Q: The target is a DUF5655 domain-containing protein from the Terrabacteria group, with this sequence: MSNTNKMIGHFEDKPATQLFYEQVDDGVSHLPGGKKEVHAQASYAVKRKFLWMWAYEQTADGTLYLTVLLDEKWNHPQLHSITQVSANRWNHHVVIKDLESAQSEWLKELLQKGYLFAKK

The starting minibinder is: PIHFSNDEEQLEFESQVLEYFYKIVQASGISDDTGDIKMDTLMEYLNQGNYEEAFEYLEELLEEIRQ

Structure prediction before any mutation:
């Protein structure tokens, strides 16, 4: 089996994590003006980065971490946490553990907010 | 070496590191846009679990403020 796309290194032997990543990636990779970088994590930018997706080396299969950067604090029950990182910047931390969450409308809304923020 | 009992402890620790980063940015008076570039670097270390490198980077930022 050939890997024709760059794989995030800590996703080896984590097919569920990879599936969740692909669902989110499909939703954001086509956004106009977007730029994607893949190292130990996948990150997405327009004028600035707004989305990071990763797993640690020892993260069990079926868990995907992501952070969305906004210039506002957006409270939602499904968020793991929100961390202020500068005067007008908040990281919104999400833990994805199922396909339903990866495809959820609330996550799509958060990602759209991140994209619009990253365009400013 | 830092040991975590579960993913939630690790994420909480990283949030505390980011809060510390915010205090450095706040003290330095750098713009949000400059802070975005520095946070990008810090996120590269944190998301790999490379906390020694993350702390070395934070020390570099602190030294920049002092000069």

A: All structures and outcomes here are computed predictions, not laboratory measurements.

Q: In what direction, if any, would the binder mutations Gln10Arg + Ser15Leu move binding?

A: Upward, by prediction, so this becomes the working design. Arg10 still lies against target Tyr56, while Leu15 rests on target His93, which serine only grazed. The larger nonpolar side chain may help, though neither mutation is tested alone.

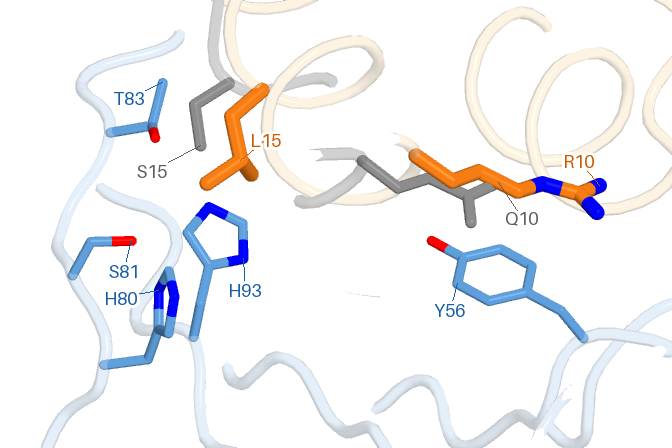
Ser15Leu and Gln10Arg near target His93 and Tyr56, with old side chains gray, new ones orange and target residues blue. The close-ups each come from a single predicted structure, whose polar contacts are dashed; the text follows the consensus of the predictions, so the two can differ.

Q: Will the target be bound less tightly after Met39Asn + Met43Ala?

A: Yes, much less tightly, the model predicts. Both methionines covered target Trp52, and Met39 also reached target Val85. Stripping that greasy cover may be costly, but the candidate cannot be placed reliably.

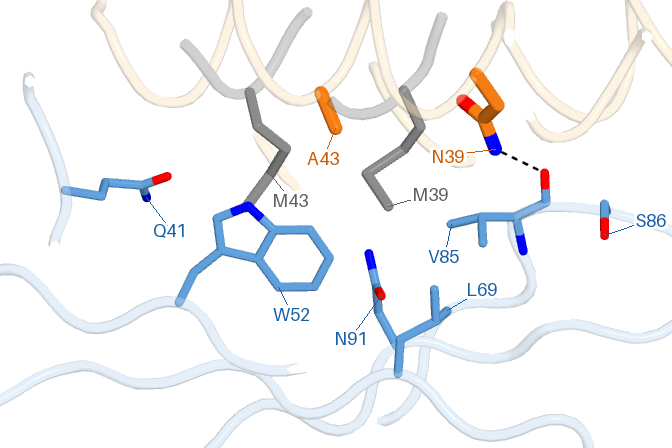
Met39Asn and Met43Ala near target Trp52 and Val85.

Q: Is the Glu8His + Leu18Lys candidate a weaker or stronger partner?

A: Far weaker, as modelled. Position 8 makes no lasting contact either way. Leu18 hovered near target Val85, whereas Lys18 skims target Gln41 and Trp54 in a shifted pose. A charge may suit this sheltered spot poorly.

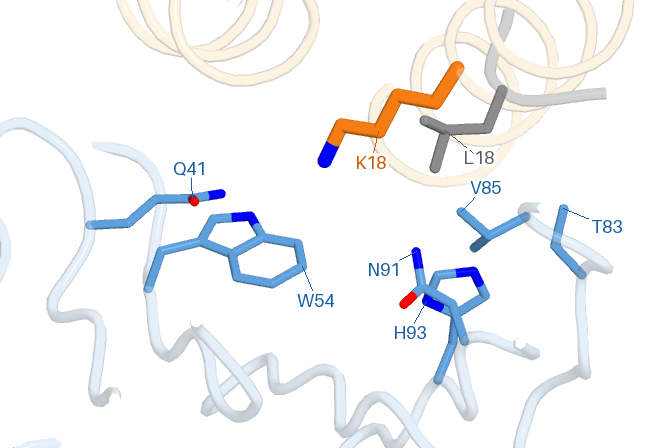
Leu18Lys with target Gln41, Trp54 and Val85.

Q: Would Tyr22Ile + Met39Leu be worth keeping?

A: No, predicted binding falls steeply. Ile22 still covers target Gln84 through Ser86 but cannot make tyrosine's hydrogen bond to Gln84. Branched Leu39 keeps target Val85 and trades Trp52 for Leu69. Either change could be responsible.

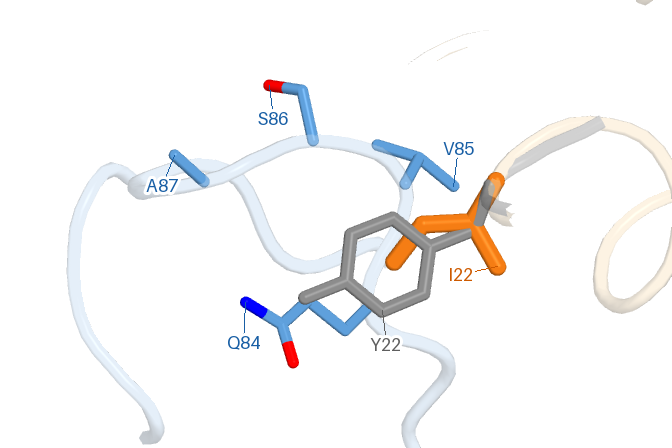
Tyr22Ile beside target Gln84, Val85 and Ser86.

Q: Which way would Leu18Asp + Glu19Thr + Asp36Gly move binding?

A: Sharply downward, by prediction. Asp18 hydrogen-bonds to target Asn91 but brings a charge against target Val85, and position 19 stays peripheral. Gly36 gives up the salt bridge to target Arg89 and may loosen its helix.

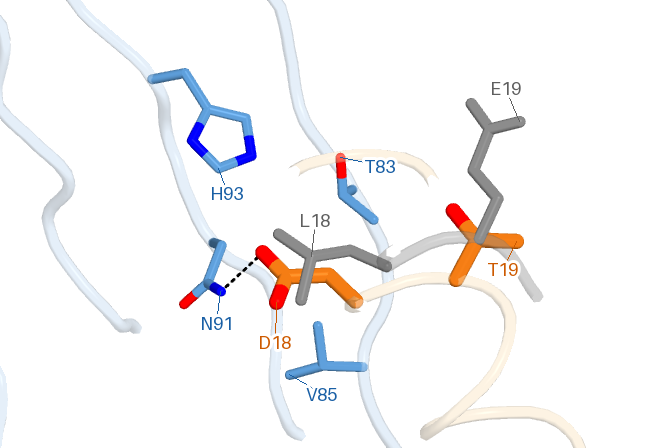
Leu18Asp and Glu19Thr near target Thr83, Val85 and Asn91.

Q: Will Asp32Glu + Asp40Ser loosen the hold on the target?

A: No, the expected hold is about equal, and the working design stays. Glu32 remains against target Asn88 and Arg89 but loses aspartate's hydrogen bonds around that loop. Ser40 drops the salt bridge to target Lys49. New contacts from binder Met39 and Met43 may compensate.

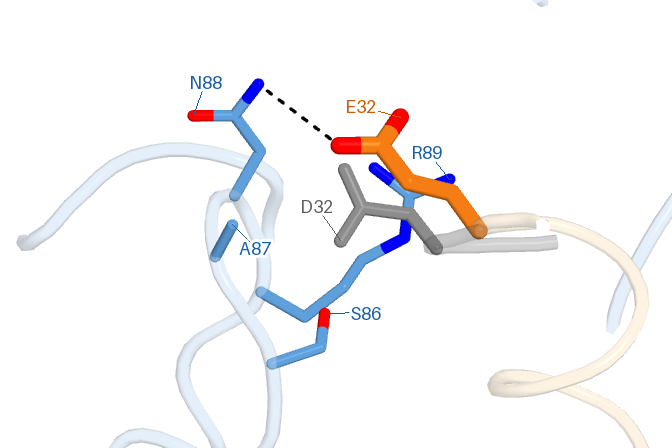
Asp32Glu beside target Ser86, Ala87, Asn88 and Arg89.

Q: Does Asp7Ala + Phe21His + Tyr22Phe make a weaker or stronger partner?

A: Much weaker, it appears from the model. Ala7 loses the hydrogen bond to target Thr59, and His21 leaves target Val85. Lacking a hydroxyl, Phe22 gives up target Gln84 and lies against Trp52 and Val85.

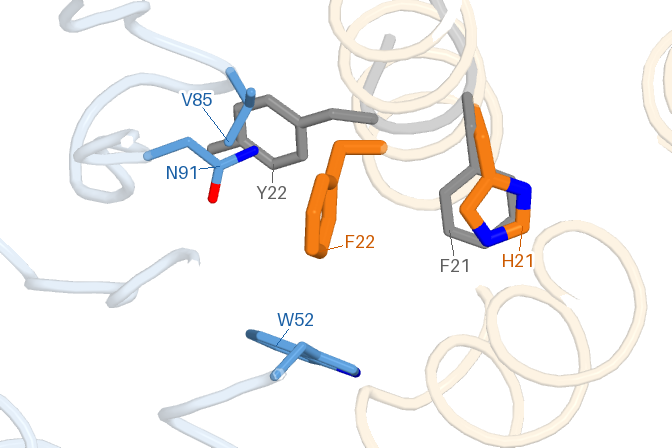
Tyr22Phe and Phe21His near target Trp52 and Val85, with the old binder laid onto the new pose.

Q: If adopted, would Glu12Ala + Glu19Gln + Met43Phe be worth keeping?

A: No, computed binding declines greatly. Ala12 makes no steady contact, Gln19 meets target Thr83, and Phe43 spreads over target Gln41, Trp52 and Trp54. Binder Phe21 and Tyr22 lose contacts, so the bulky ring may disturb the fit.

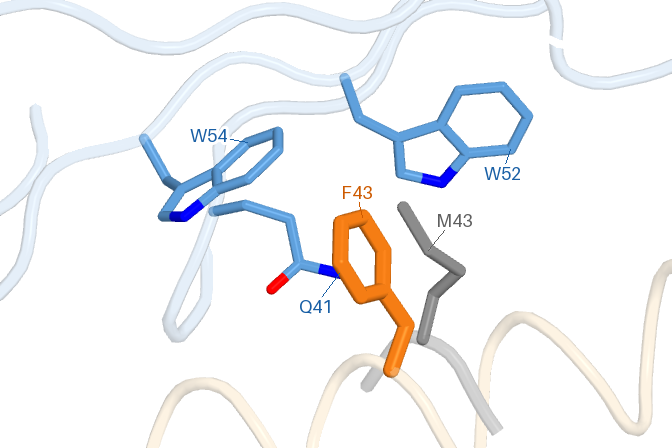
Met43Phe with target Gln41, Trp52 and Trp54.

Q: Where would Leu11Gln + Tyr22Phe take binding?

A: A long way down, in the prediction. Leu11 lay between target Tyr65 and His80; polar Gln11 hydrogen-bonds to the tyrosine but leaves the histidine. Phe22 again abandons target Gln84 for Trp52, so the blame cannot be divided.

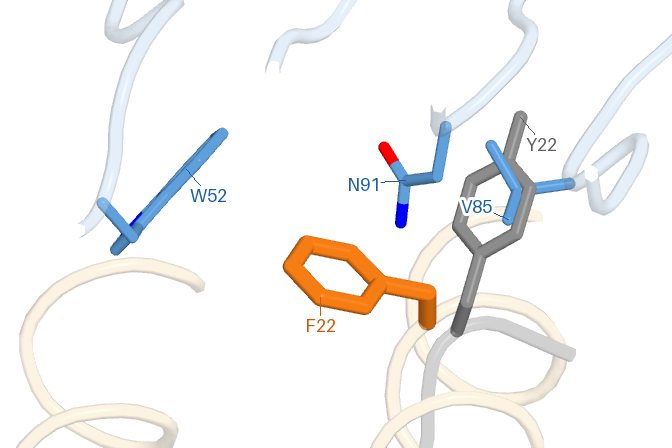
Tyr22Phe near target Trp52, Val85 and Asn91, with the old binder laid onto the new pose.

Q: Will the target be held less tightly after Tyr22His + Glu44Tyr?

A: Yes, less tightly, as computed. His22 touches target Thr83 and Val85 without the hydrogen bond to Gln84. Tyr44 gains contact with target His39, which apparently does not rescue the pair.

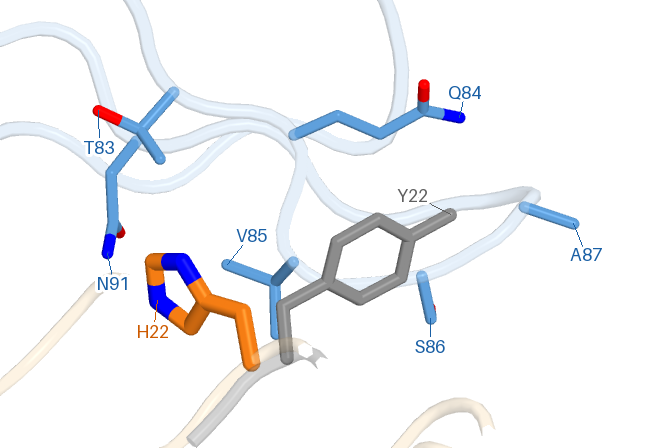
Tyr22His near target Thr83, Gln84 and Val85.

Q: Is Leu18Phe + Asn47Ile a weaker or stronger candidate?

A: Far weaker, by prediction. Phe18 presses on target Thr83, Val85 and Asn91, but nearby binder residues lose contacts, perhaps through crowding. Ile47 keeps target Trp54 yet cannot hydrogen-bond to target Gln41 as asparagine did.

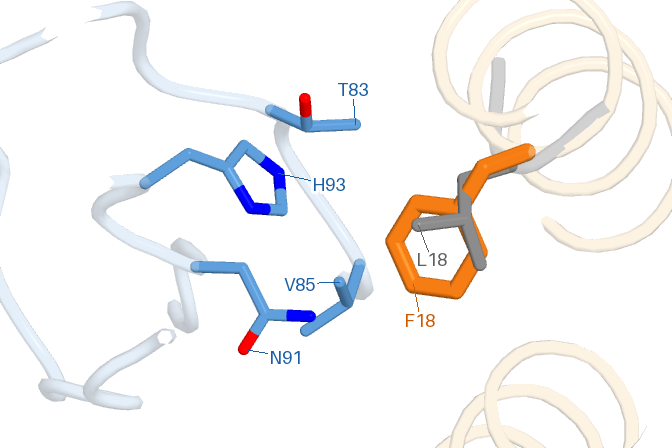
Leu18Phe with target Thr83, Val85 and Asn91.

Q: Would Tyr22Gly + Met43Leu + Gln48Ser be worth adopting?

A: Yes, predicted binding improves, making this the working design. Leu43 preserves the nonpolar contact with target Trp52, while Ser48 withdraws from target Ala40. Gly22 surrenders tyrosine's contacts, but binder Leu18 settles onto target Thr83 and Val85, and binder Gln26 takes over hydrogen bonding to target Gln84. Removing the ring may let the helix seat better, though no mutation is isolated.

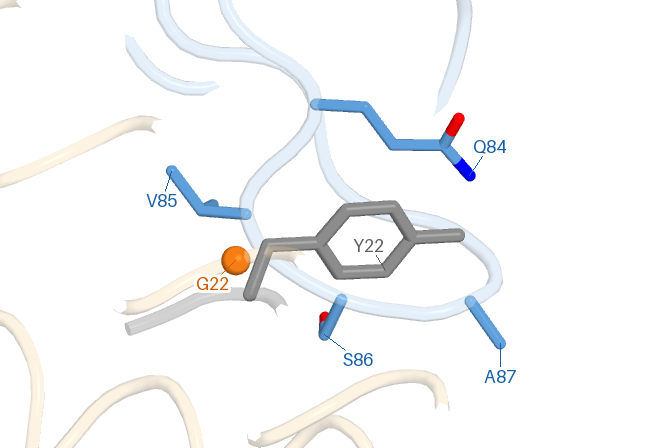
Tyr22Gly beside target Gln84, Val85 and Ser86.

Q: In what direction would Arg10Lys + Phe21Gln + Glu44Gln move binding?

A: Steeply downward, the model says, with no trustworthy placement. Arg10 lay against target Tyr56, Phe21 only brushed target Val85, and Glu44 hydrogen-bonded to target Gln41 and the Ala40 backbone. Those contacts single out no cause.

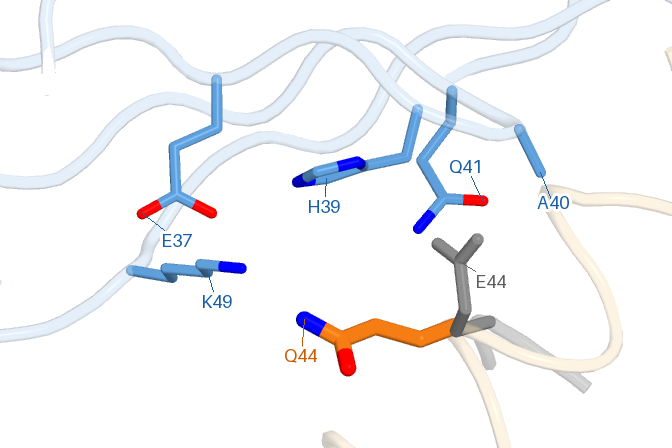
Glu44Gln near target Ala40 and Gln41, with the variant laid onto the earlier design's pose.

Q: Will binding be looser after Glu14Lys + Met39Gln?

A: Yes, it is predicted to be looser. Lys14 swaps the hydrogen bond to target Tyr56 for one to Thr67 and leans on Trp54. Gln39 hydrogen-bonds to target Asn91 but gives up methionine's nonpolar contacts with Trp52, Leu69 and Val85.

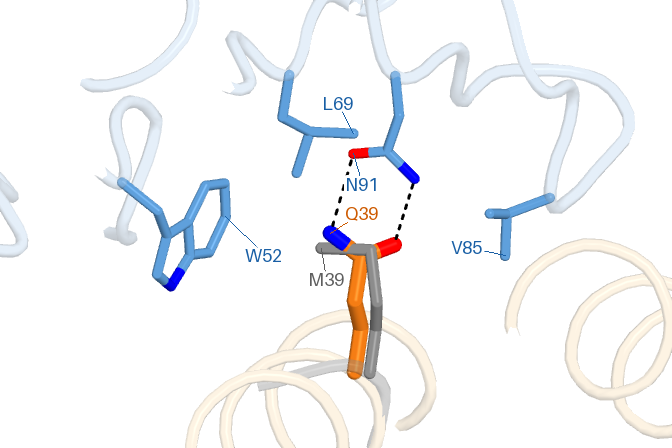
Met39Gln among target Trp52, Leu69, Val85 and Asn91.

Q: Is Leu11Asp + Val25Gly + Leu43His a weaker or stronger partner?

A: Much weaker, as modelled. Asp11 keeps target Tyr65 but loses His80, and Gly25 leaves target Ser86. His43 stays on target Trp52 and hydrogen-bonds to Gln41. Binder Leu18 also lifts away, suggesting that lost nonpolar packing outweighs the polar gains.

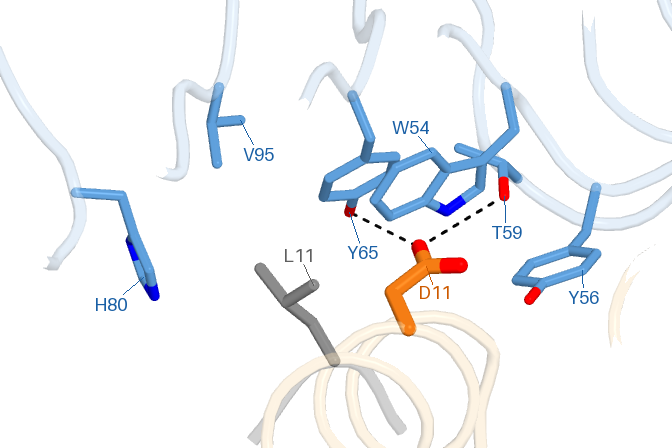
Leu11Asp near target Tyr65 and His80.

Q: Would Phe21Leu + Gln26Lys + Met39Asn be worth keeping?

A: Not especially; computed binding barely changes, so the working design stands. Leu21 remains marginal, and Lys26 preserves the hydrogen bond to target Gln84. Asn39 loses target Trp52 and Leu69 but keeps Val85 and hydrogen-bonds to Asn91. Asparagine is therefore tolerable here, and may not alone explain the earlier drop alongside Met43Ala.

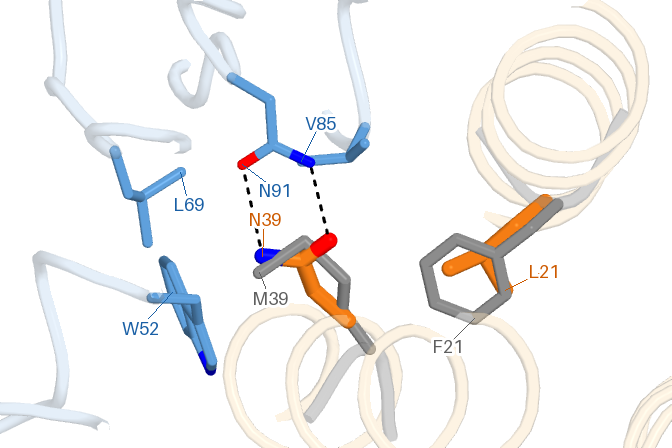
Met39Asn and Phe21Leu near target Trp52, Val85 and Asn91.

Q: Which way would Asp7Glu + Asp32Gly + Met39Phe move binding?

A: Far downward, by prediction, leaving the pose uncertain. Asp7 hydrogen-bonded to target Thr59, Asp32 gripped the target's Asn88 loop, and Met39 nestled by target Trp52. Glycine cannot supply that grip, and a rigid ring may not fit where methionine did.

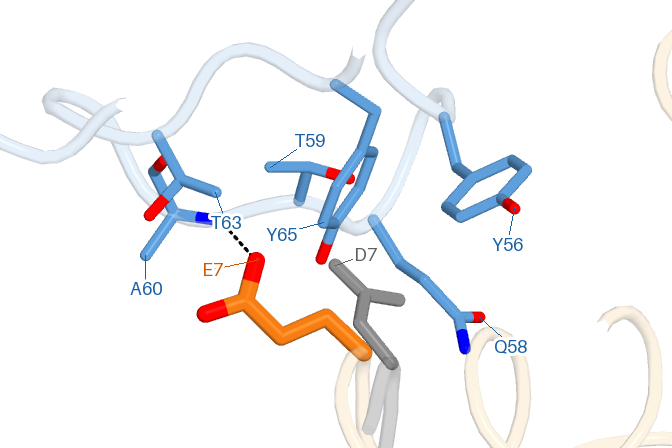
Asp7Glu near target Tyr56 and Thr59.

Q: Will the target be bound less tightly after Gln26Tyr + Met39Asp + Leu43Met?

A: Yes, far less tightly in the model, which finds no dependable arrangement. Gln26 hydrogen-bonded to target Gln84, and Met39 and Leu43 covered target Trp52. Methionine has served at 43 before, so suspicion falls on the bulky Tyr26 or on burying Asp39's charge.

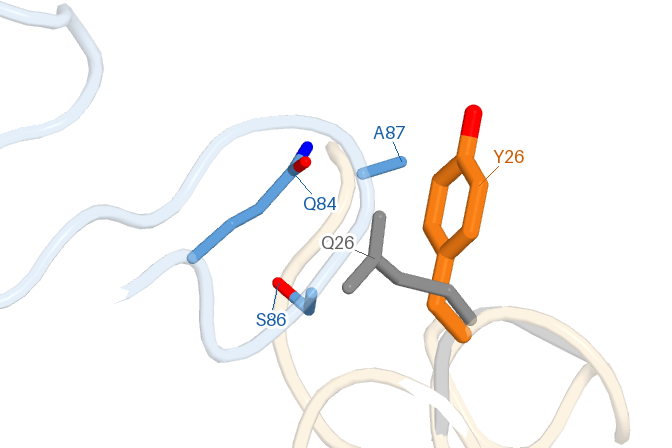
Gln26Tyr beside target Gln84, Ser86 and Ala87.

Q: Is Leu11Ile + Glu12Asp a weaker or stronger partner?

A: Apparently neither, by prediction, and it is not carried forward. Ile11 keeps a nonpolar contact with target Tyr65 but leaves His80, and the shorter Asp12 loses its hydrogen bond to that histidine. Those His80 contacts seem dispensable.

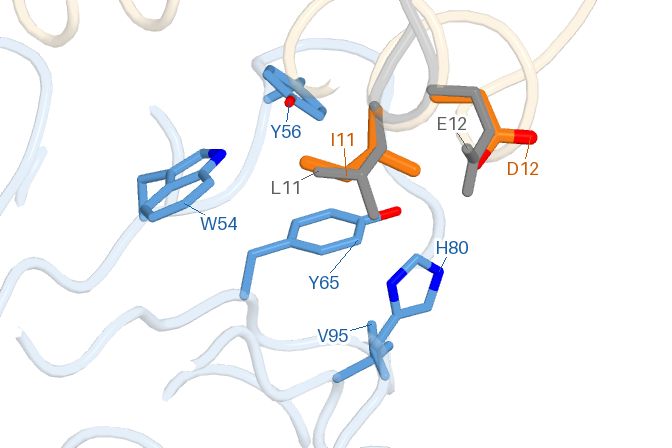
Leu11Ile and Glu12Asp near target Tyr65 and His80.

Q: Which design is best overall?

A: The one carrying Gln10Arg + Ser15Leu + Tyr22Gly + Met43Leu + Gln48Ser, predicted to bind far better than the start, with a confidently modelled interface: PIHFSNDEERLEFELQVLEYFGKIVQASGISDDTGDIKMDTLLEYLNSGNYEEAFEYLEELLEEIRQ

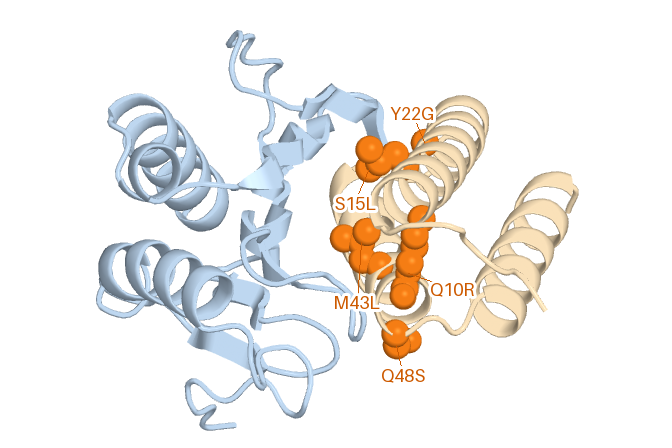
The final complex, target pale blue and binder pale orange, with side chains that differ from the start as orange spheres.

Q: What does this target want from a binder?

A: The predictions favor aliphatic side chains against its strands. On the binder's first helix, that means leucine or isoleucine at 11 against target Tyr65, Leu15 against His93, and Leu18 against Thr83 and Val85, with glycine at 22 possibly making room. On the second helix, Met39 and Leu43 cover target Trp52, although asparagine can serve at 39.

Polar contacts surround this core. Binder Asp7, Arg10 and Glu14 meet target Thr59 or Tyr56, and glutamine or lysine at 26 hydrogen-bonds to target Gln84. Binder Asp32, Asp33 and Asp36 gather at target Arg89, and Asp40 pairs with target Lys49, though Asp32Glu + Asp40Ser is tolerated. Binder Glu44 and Asn47 hydrogen-bond to target Gln41.

The predictions disfavor candidates with polar residues at 11, charges at 18, aspartate at 39, alanine at 43, or rings at 18, 39 or 43. Since every mutation comes with others, these are tendencies rather than isolated effects.